# Designing a minibinder for a Magnetococcus DUF721 domain-containing protein

Target sequence: MGKVVAPWMEHPTGQASLIWKYWHRAISPHIAQHTEPVRLNKGVLTVRVDSASWAQELSFLKTELLEHLNRVLPEPLVADMKFVQGPLKRHQQQRPPNPKTPLPPPRPDEQEKVRAIVAHVADATLRETLYRTLTKHLVWMRLHRSPFK

Starting binder: DEEEELEEELEILREIYEKIERLFNMLITATIIAIIVLAKIEKETEDEEEKAILKTMMYALVGFLEELWEAMYKFSEAYEEEEEEIERRRRRRQ

The two are predicted to dock like this:
Amino acid sequence: MGKVVAPWMEHPTGQASLIWKYWHRAISPHIAQHTEPVRLNKGVLTVRVDSASWAQELSFLKTELLEHLNRVLPEPLVADMKFVQGPLKRHQQQRPPNPKTPLPPPRPDEQEKVRAIVAHVADATLRETLYRTLTKHLVWMRLHRSPFK
Amino acid sequence: DEEEELEEELEILREIYEKIERLFNMLITATIIAIIVLAKIEKETEDEEEKAILKTMMYALVGFLEELWEAMYKFSEAYEEEEEEIERRRRRRQ
Repeated sequence: MGKVVAPWMEHPTGQASLIWKYWHRAISPHIAQHTEPVRLNKGVLTVRVDSASWAQELSFLKTELLEHLNRVLPEPLVADMKFVQGPLKRHQQQRPPNPKTPLPPPRPDEQEKVRAIVAHVADATLRETLYRTLTKHLVWMRLHRSPFK
Repeated sequence: DEEEELEEELEILREIYEKIERLFNMLITATIIAIIVLAKIEKETEDEEEKAILKTMMYALVGFLEELWEAMYKFSEAYEEEEEEIERRRRRRQ
């Protein structure tokens, strides 16, 4: 049986567009205004920045940025980043990512944690309702852990 | 200085948000614990009338939990909207 994958996982620019949806959740606002993801190839995310000084500065912070970005994504897709200078196109042609964007699906480890918690509830209706709310909460907590507080 | 005032406004907003977010998380955690405790008590209860009361309490707490989560989510959206408005003001002044 072949693996079913979301369309964005199959296309480098589609993966960058997915990452853009969560960009402002992963990257502090003052950094995010000067950056945009362009494409993701074999785990290497190309990020366009609007100045050489930003490109240099973010290169030194790469490890921390990777950790926080992968925390908010539906899957930990990014193994490395490289920064290239150029005009920021998404900020001019796309609205910035918006918190009204639906929550991504829960990860398998989040689902398993919630299943363990709700297993104590025998009533199936209560268990299902609790499962839905708790999975939303765990995903929300993952998305709202800012890397630069 | 105008840029300094906007940064101070953002910092105050973040501080308030973090305190309220912490309160929401404490309430959500306490509500989850209460539901699990009631579920364990209900499992050990033999009297059907007492079990029905316990189930009613659990349904009320799950409903409360859903409302808590929705309130936290809406508050988070309002915070992010306000933060972006302050950022737009900074851009227009630069």

Every structure and binding outcome here is a computed prediction, and nothing was measured.

## Candidate 1

Q: Can I order E18R+I36L+Y59K without worrying about losing binding?

A: Yes, binding is predicted to hold steady, and the starting design remains the incumbent, the best so far. In the binder's first helix, R18 gives up the salt bridge to target K149, while L36 keeps target I117 but loses H120. In the second helix, K59 still meets target L126 but loses the tyrosine's contact with T125 and hydrogen bond to D123. Compensation may come from binder E80, which now pairs with target K149, and binder W69, which hydrogen-bonds to target H137.

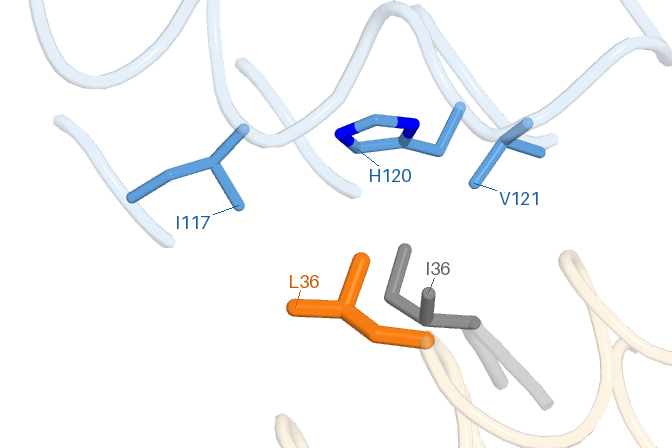
The I36L swap near target I117, H120 and V121, with the old side chain gray, the new one orange and target residues blue. Only one of the repeated predictions is pictured each time, with dashes for its possible hydrogen bonds; the text goes by what most predictions agree on, which may be fewer bonds.

## Candidate 2

Q: Would replacing the incumbent with the S76L variant improve our hit?

A: No, it is a predicted setback. Binder S76, in the second helix, rests against target W140 and hydrogen-bonds to H144. Leucine has no hydroxyl and needs more room, either of which could explain why the variant cannot be placed reliably on the target.

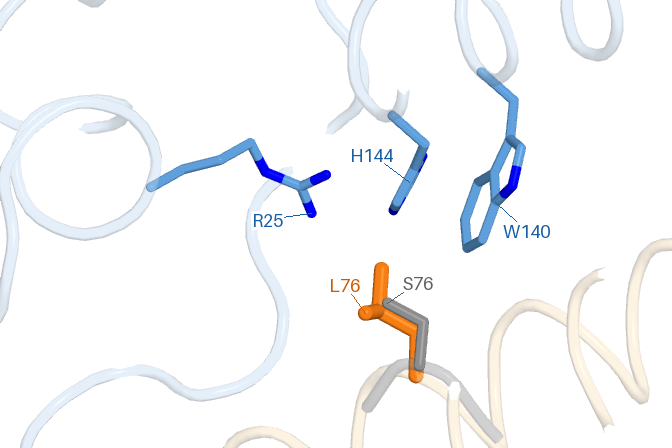
The S76L swap near target R25, W140 and H144.

## Candidate 3

Q: Where does the Y17N variant land relative to the incumbent?

A: On par in predicted binding, so the incumbent stays. Binder Y17, in the first helix, only grazes target W140 and H144, and asparagine makes no lasting contact. The ring apparently contributes little from the edge of the interface.

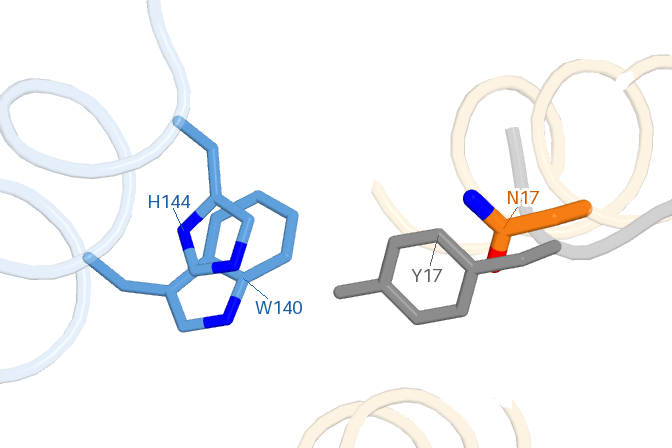
The Y17N swap near target W140 and H144.

## Candidate 4

Q: How does I35L+E66A+E83P affect the bound state?

A: The bound state is predicted to be greatly destabilised. In the incumbent, binder I35 lies against target L130 and binder E66 against target T129, while binder E83 has no stable partner. The variant has no dependable binding geometry. Proline lacks the backbone hydrogen a helix needs and may distort the second helix, but reshaping position 35 or shortening 66 could also be responsible.

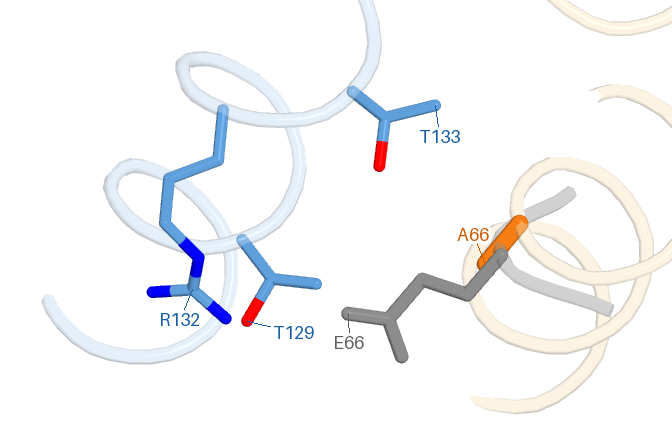
The E66A swap near target T129, R132 and T133.

## Candidate 5

Q: Can I order A39T+L65V+E66Q without risking binding?

A: No, predicted binding drops. Binder A39 sits against V121 in a target loop, while binder L65 and E66 meet T133 and T129 on a target helix. How the variant docks is uncertain. Threonine may crowd the loop, valine may fall short of T133, and both suit helices less well than the residues they replace. No single swap can be blamed.

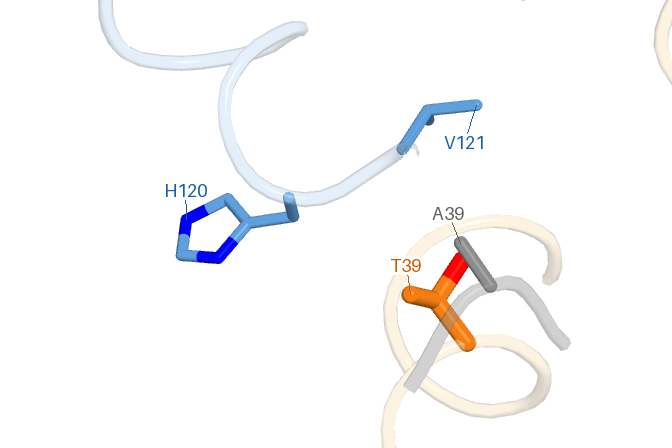
The A39T swap near target H120 and V121.

## Candidate 6

Q: Would the M72Y variant make a better hit than the incumbent?

A: No, the prediction is a setback. Binder M72, in the second helix, lies against target H137 and W140. Methionine can bend to fit around those rings, whereas tyrosine is broad and rigid. The variant yields no trustworthy complex, so crowding is plausible but unconfirmed.

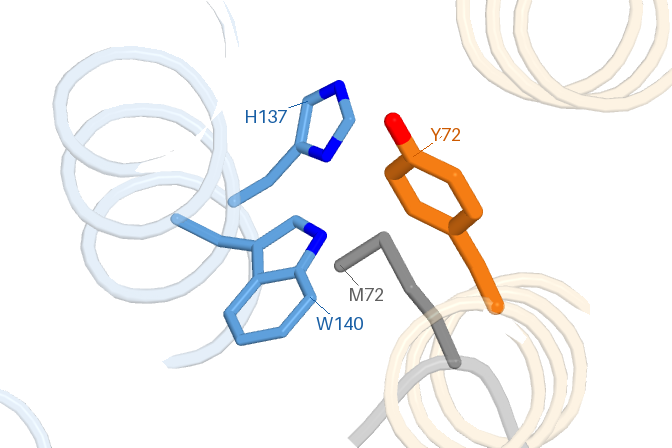
The M72Y swap near target H137 and W140.

## Candidate 7

Q: Where does W69E rank against the incumbent?

A: Below it in predicted binding. Binder W69, also in the second helix, covers target L103, K136 and H137. Glutamate might in principle pair with K136, but no convincing bound arrangement emerges. The likely cost is replacing a nonpolar surface with a charge that is hard to bury.

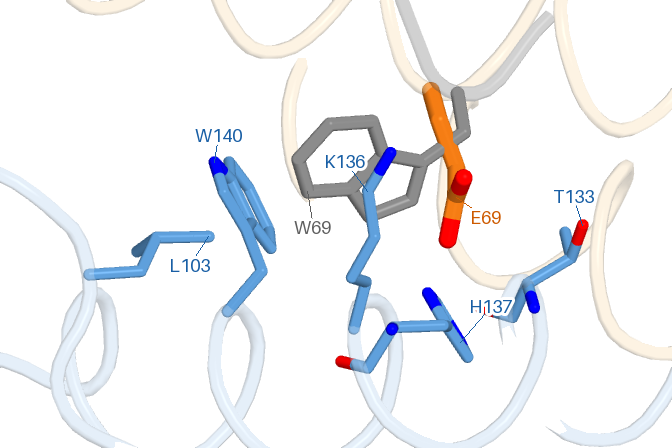
The W69E swap near target L103, T133, K136, H137 and W140.

## Candidate 8

Q: How would you characterise the impact of E18V+E66P+E80V on the bound state?

A: It is severely destabilised in the prediction, with no reliable placement of the binder. Valine can form neither binder E18's salt bridge to target K149 nor binder E80's hydrogen bond to target H144. Proline at 66, facing target T129, could also kink the middle of the second helix. These effects cannot be separated.

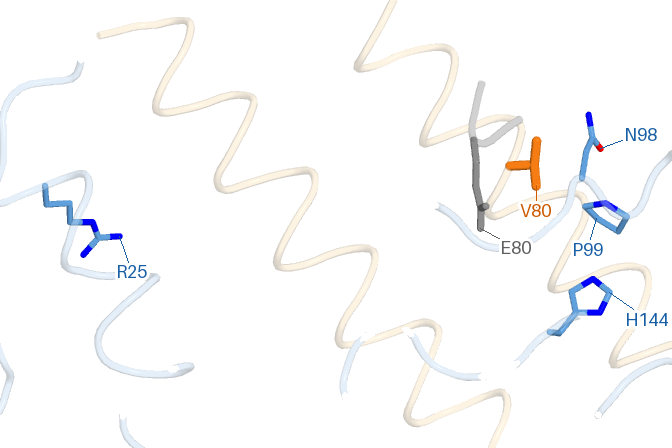
The E80V swap near target R25, N98, P99 and H144.

## Candidate 9

Q: Is E77A safe to order without losing binding?

A: Yes, binding is expected to hold, and the incumbent is unchanged. Binder E77 touches K100 in a target loop, whereas alanine only brushes target P99. Binder Y73 gains a hydrogen bond to the backbone of target T101, and binder R91 loses one to target Q33. The K100 contact seems dispensable.

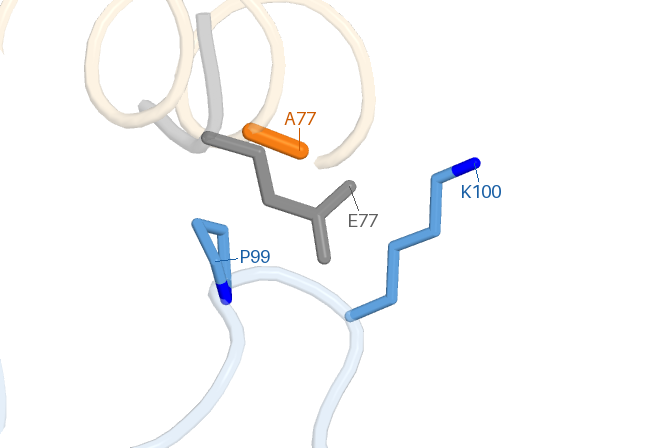
The E77A swap near target P99 and K100.

## Candidate 10

Q: Would trading the incumbent for the M72L variant improve our hit?

A: Yes, it is a predicted improvement and becomes the incumbent. Binder L72 keeps methionine's contact with target W140 but releases H137, which now hydrogen-bonds to binder N25. Binder W69 also gains contact with target T133 and W140. Given the tyrosine result, a compact nonpolar side chain seems to suit position 72, perhaps by letting its neighbours settle closer.

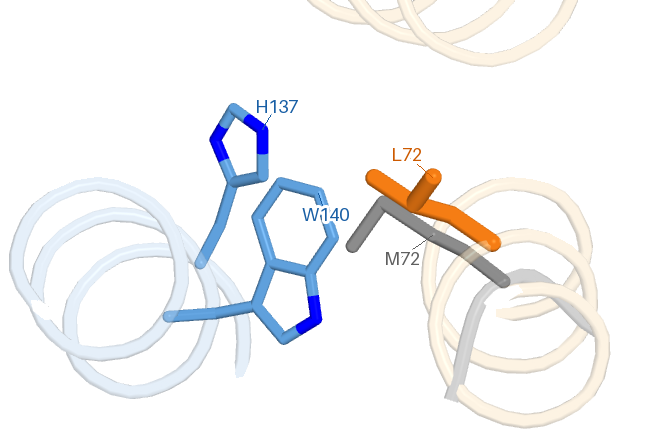
The M72L swap near target H137 and W140.

## Candidate 11

Q: Where does M58Q land relative to the incumbent?

A: Level with it in predicted binding, so the swap is not kept. Binder M58, in the second helix, has only slight contact with target L126 in the incumbent, and glutamine skims V121 and L126. A polar residue of similar length is probably tolerated because so little is buried.

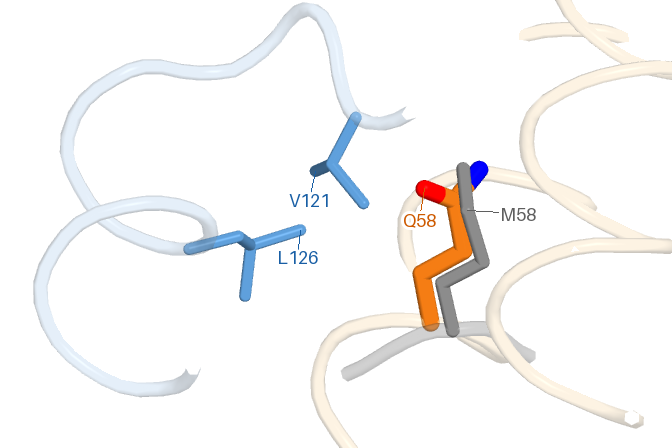
The M58Q swap near target V121 and L126.

## Candidate 12

Q: What does A39G+L72F+R90H do to the bound state?

A: It is predicted to destabilise it sharply, leaving the docking unresolved. Glycine removes the methyl group that binder A39 sets against target H120 and V121, and tends to loosen helices. Phenylalanine puts a ring at binder position 72 beside target W140, echoing the tyrosine setback. Binder R90 has no consistent target contact. The first two swaps are the likelier causes, though neither is isolated.

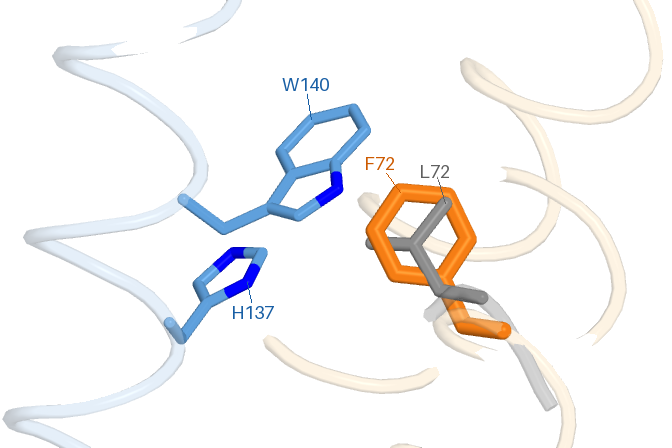
The L72F swap near target H137 and W140.

## Candidate 13

Q: Can I order W69L without worrying about losing binding?

A: Yes, binding is predicted to improve, and this becomes the incumbent. Binder W69 spans target L103, T133, K136, H137 and W140, while leucine touches only H137. Binder Y73 now leans on that histidine and hydrogen-bonds to it, as binder N25 and I28 lose it and binder E21 loses target W140. The smaller side chain may make room for Y73. Together with the glutamate result, this suggests that position 69 needs nonpolar character more than size.

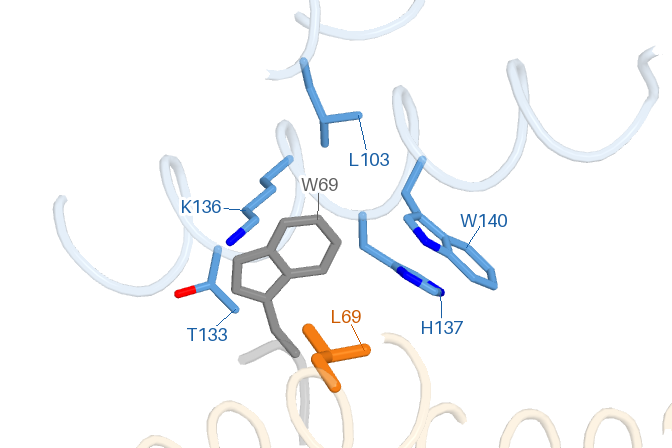
The W69L swap near target L103, T133, K136, H137 and W140.

## Candidate 14

Q: Would moving from the incumbent to I32T improve our hit?

A: No, a setback is predicted. Binder I32, in the first helix, nestles against target L134, whereas threonine makes only glancing contact with I117 and L134. Shorter and more polar, it probably leaves this hydrophobic patch underfilled.

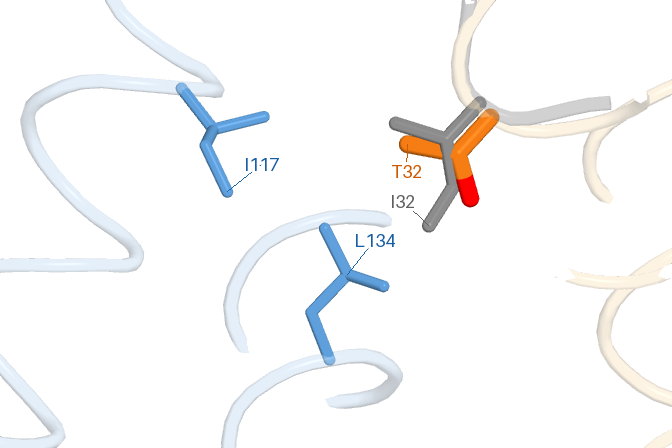
The I32T swap near target I117 and L134.

## Candidate 15

Q: Where does E18R+K55R+E66I stand relative to the incumbent?

A: Above it in predicted binding, so all three swaps are carried forward. Binder positions 18 and 55 have no lasting target contact before or after, and I66 grazes target T129 and T133 much as glutamate did. The contacts do not explain the gain. Removing acidic side chains may help, but no swap can be credited individually.

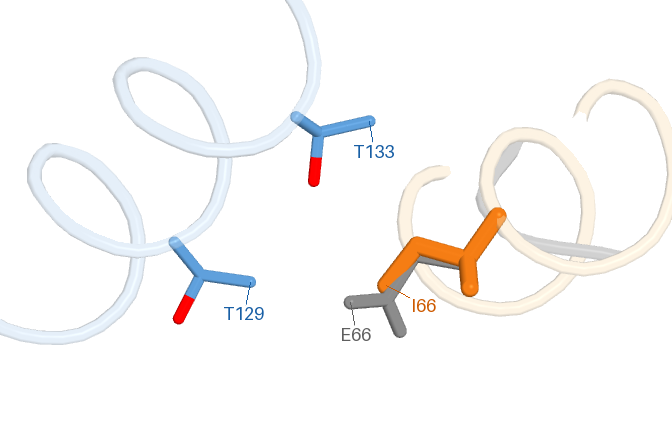
The E66I swap near target T129 and T133.

## The best design

The best design carries E18R+K55R+E66I+W69L+M72L. It is predicted to bind far better than the starting design, and its interface is modelled with confidence.

Final binder: DEEEELEEELEILREIYRKIERLFNMLITATIIAIIVLAKIEKETEDEEEKAILRTMMYALVGFLIELLEALYKFSEAYEEEEEEIERRRRRRQ

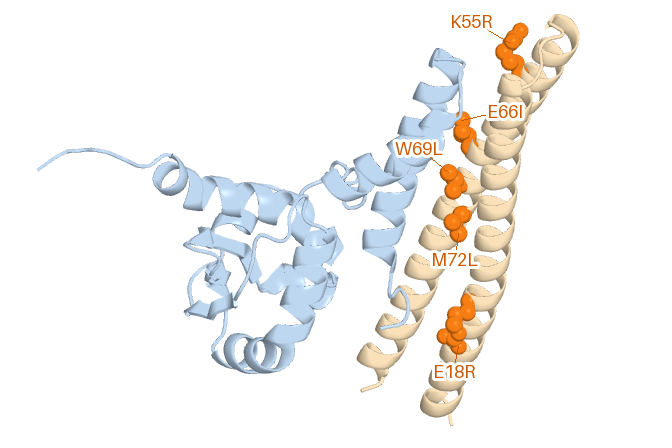
The whole final complex, with the target pale blue, the binder pale orange and side chains that differ from the start as orange spheres.

## What this target wants

The predictions favor two binder helices presenting mostly nonpolar side chains. On the first, I32 meets target L134, I35 meets L130, and I36 meets I117 and H120. Binder A39 sits against target H120 and V121, with binder K40 and K43 also reaching H120. On the second helix, M58, Y59 and V62 cover target L126, and Y59 hydrogen-bonds to target D123.

The clearest preferences surround target H137 and W140. Here the predictions favor leucine at binder positions 69 and 72 and a small serine at 76, with binder Y73 lying across target K136, H137 and W140 and hydrogen-bonding to H137. Binder positions 17, 58 and 77 appear tolerant, although E77 forms a salt bridge with target K100 in the final model.

The single swaps argue against threonine at binder position 32, glutamate at 69, tyrosine at 72 and leucine at 76. Helix prolines, phenylalanine at 72 and replacements for A39 also look unfavorable, but that evidence comes only from combined swaps.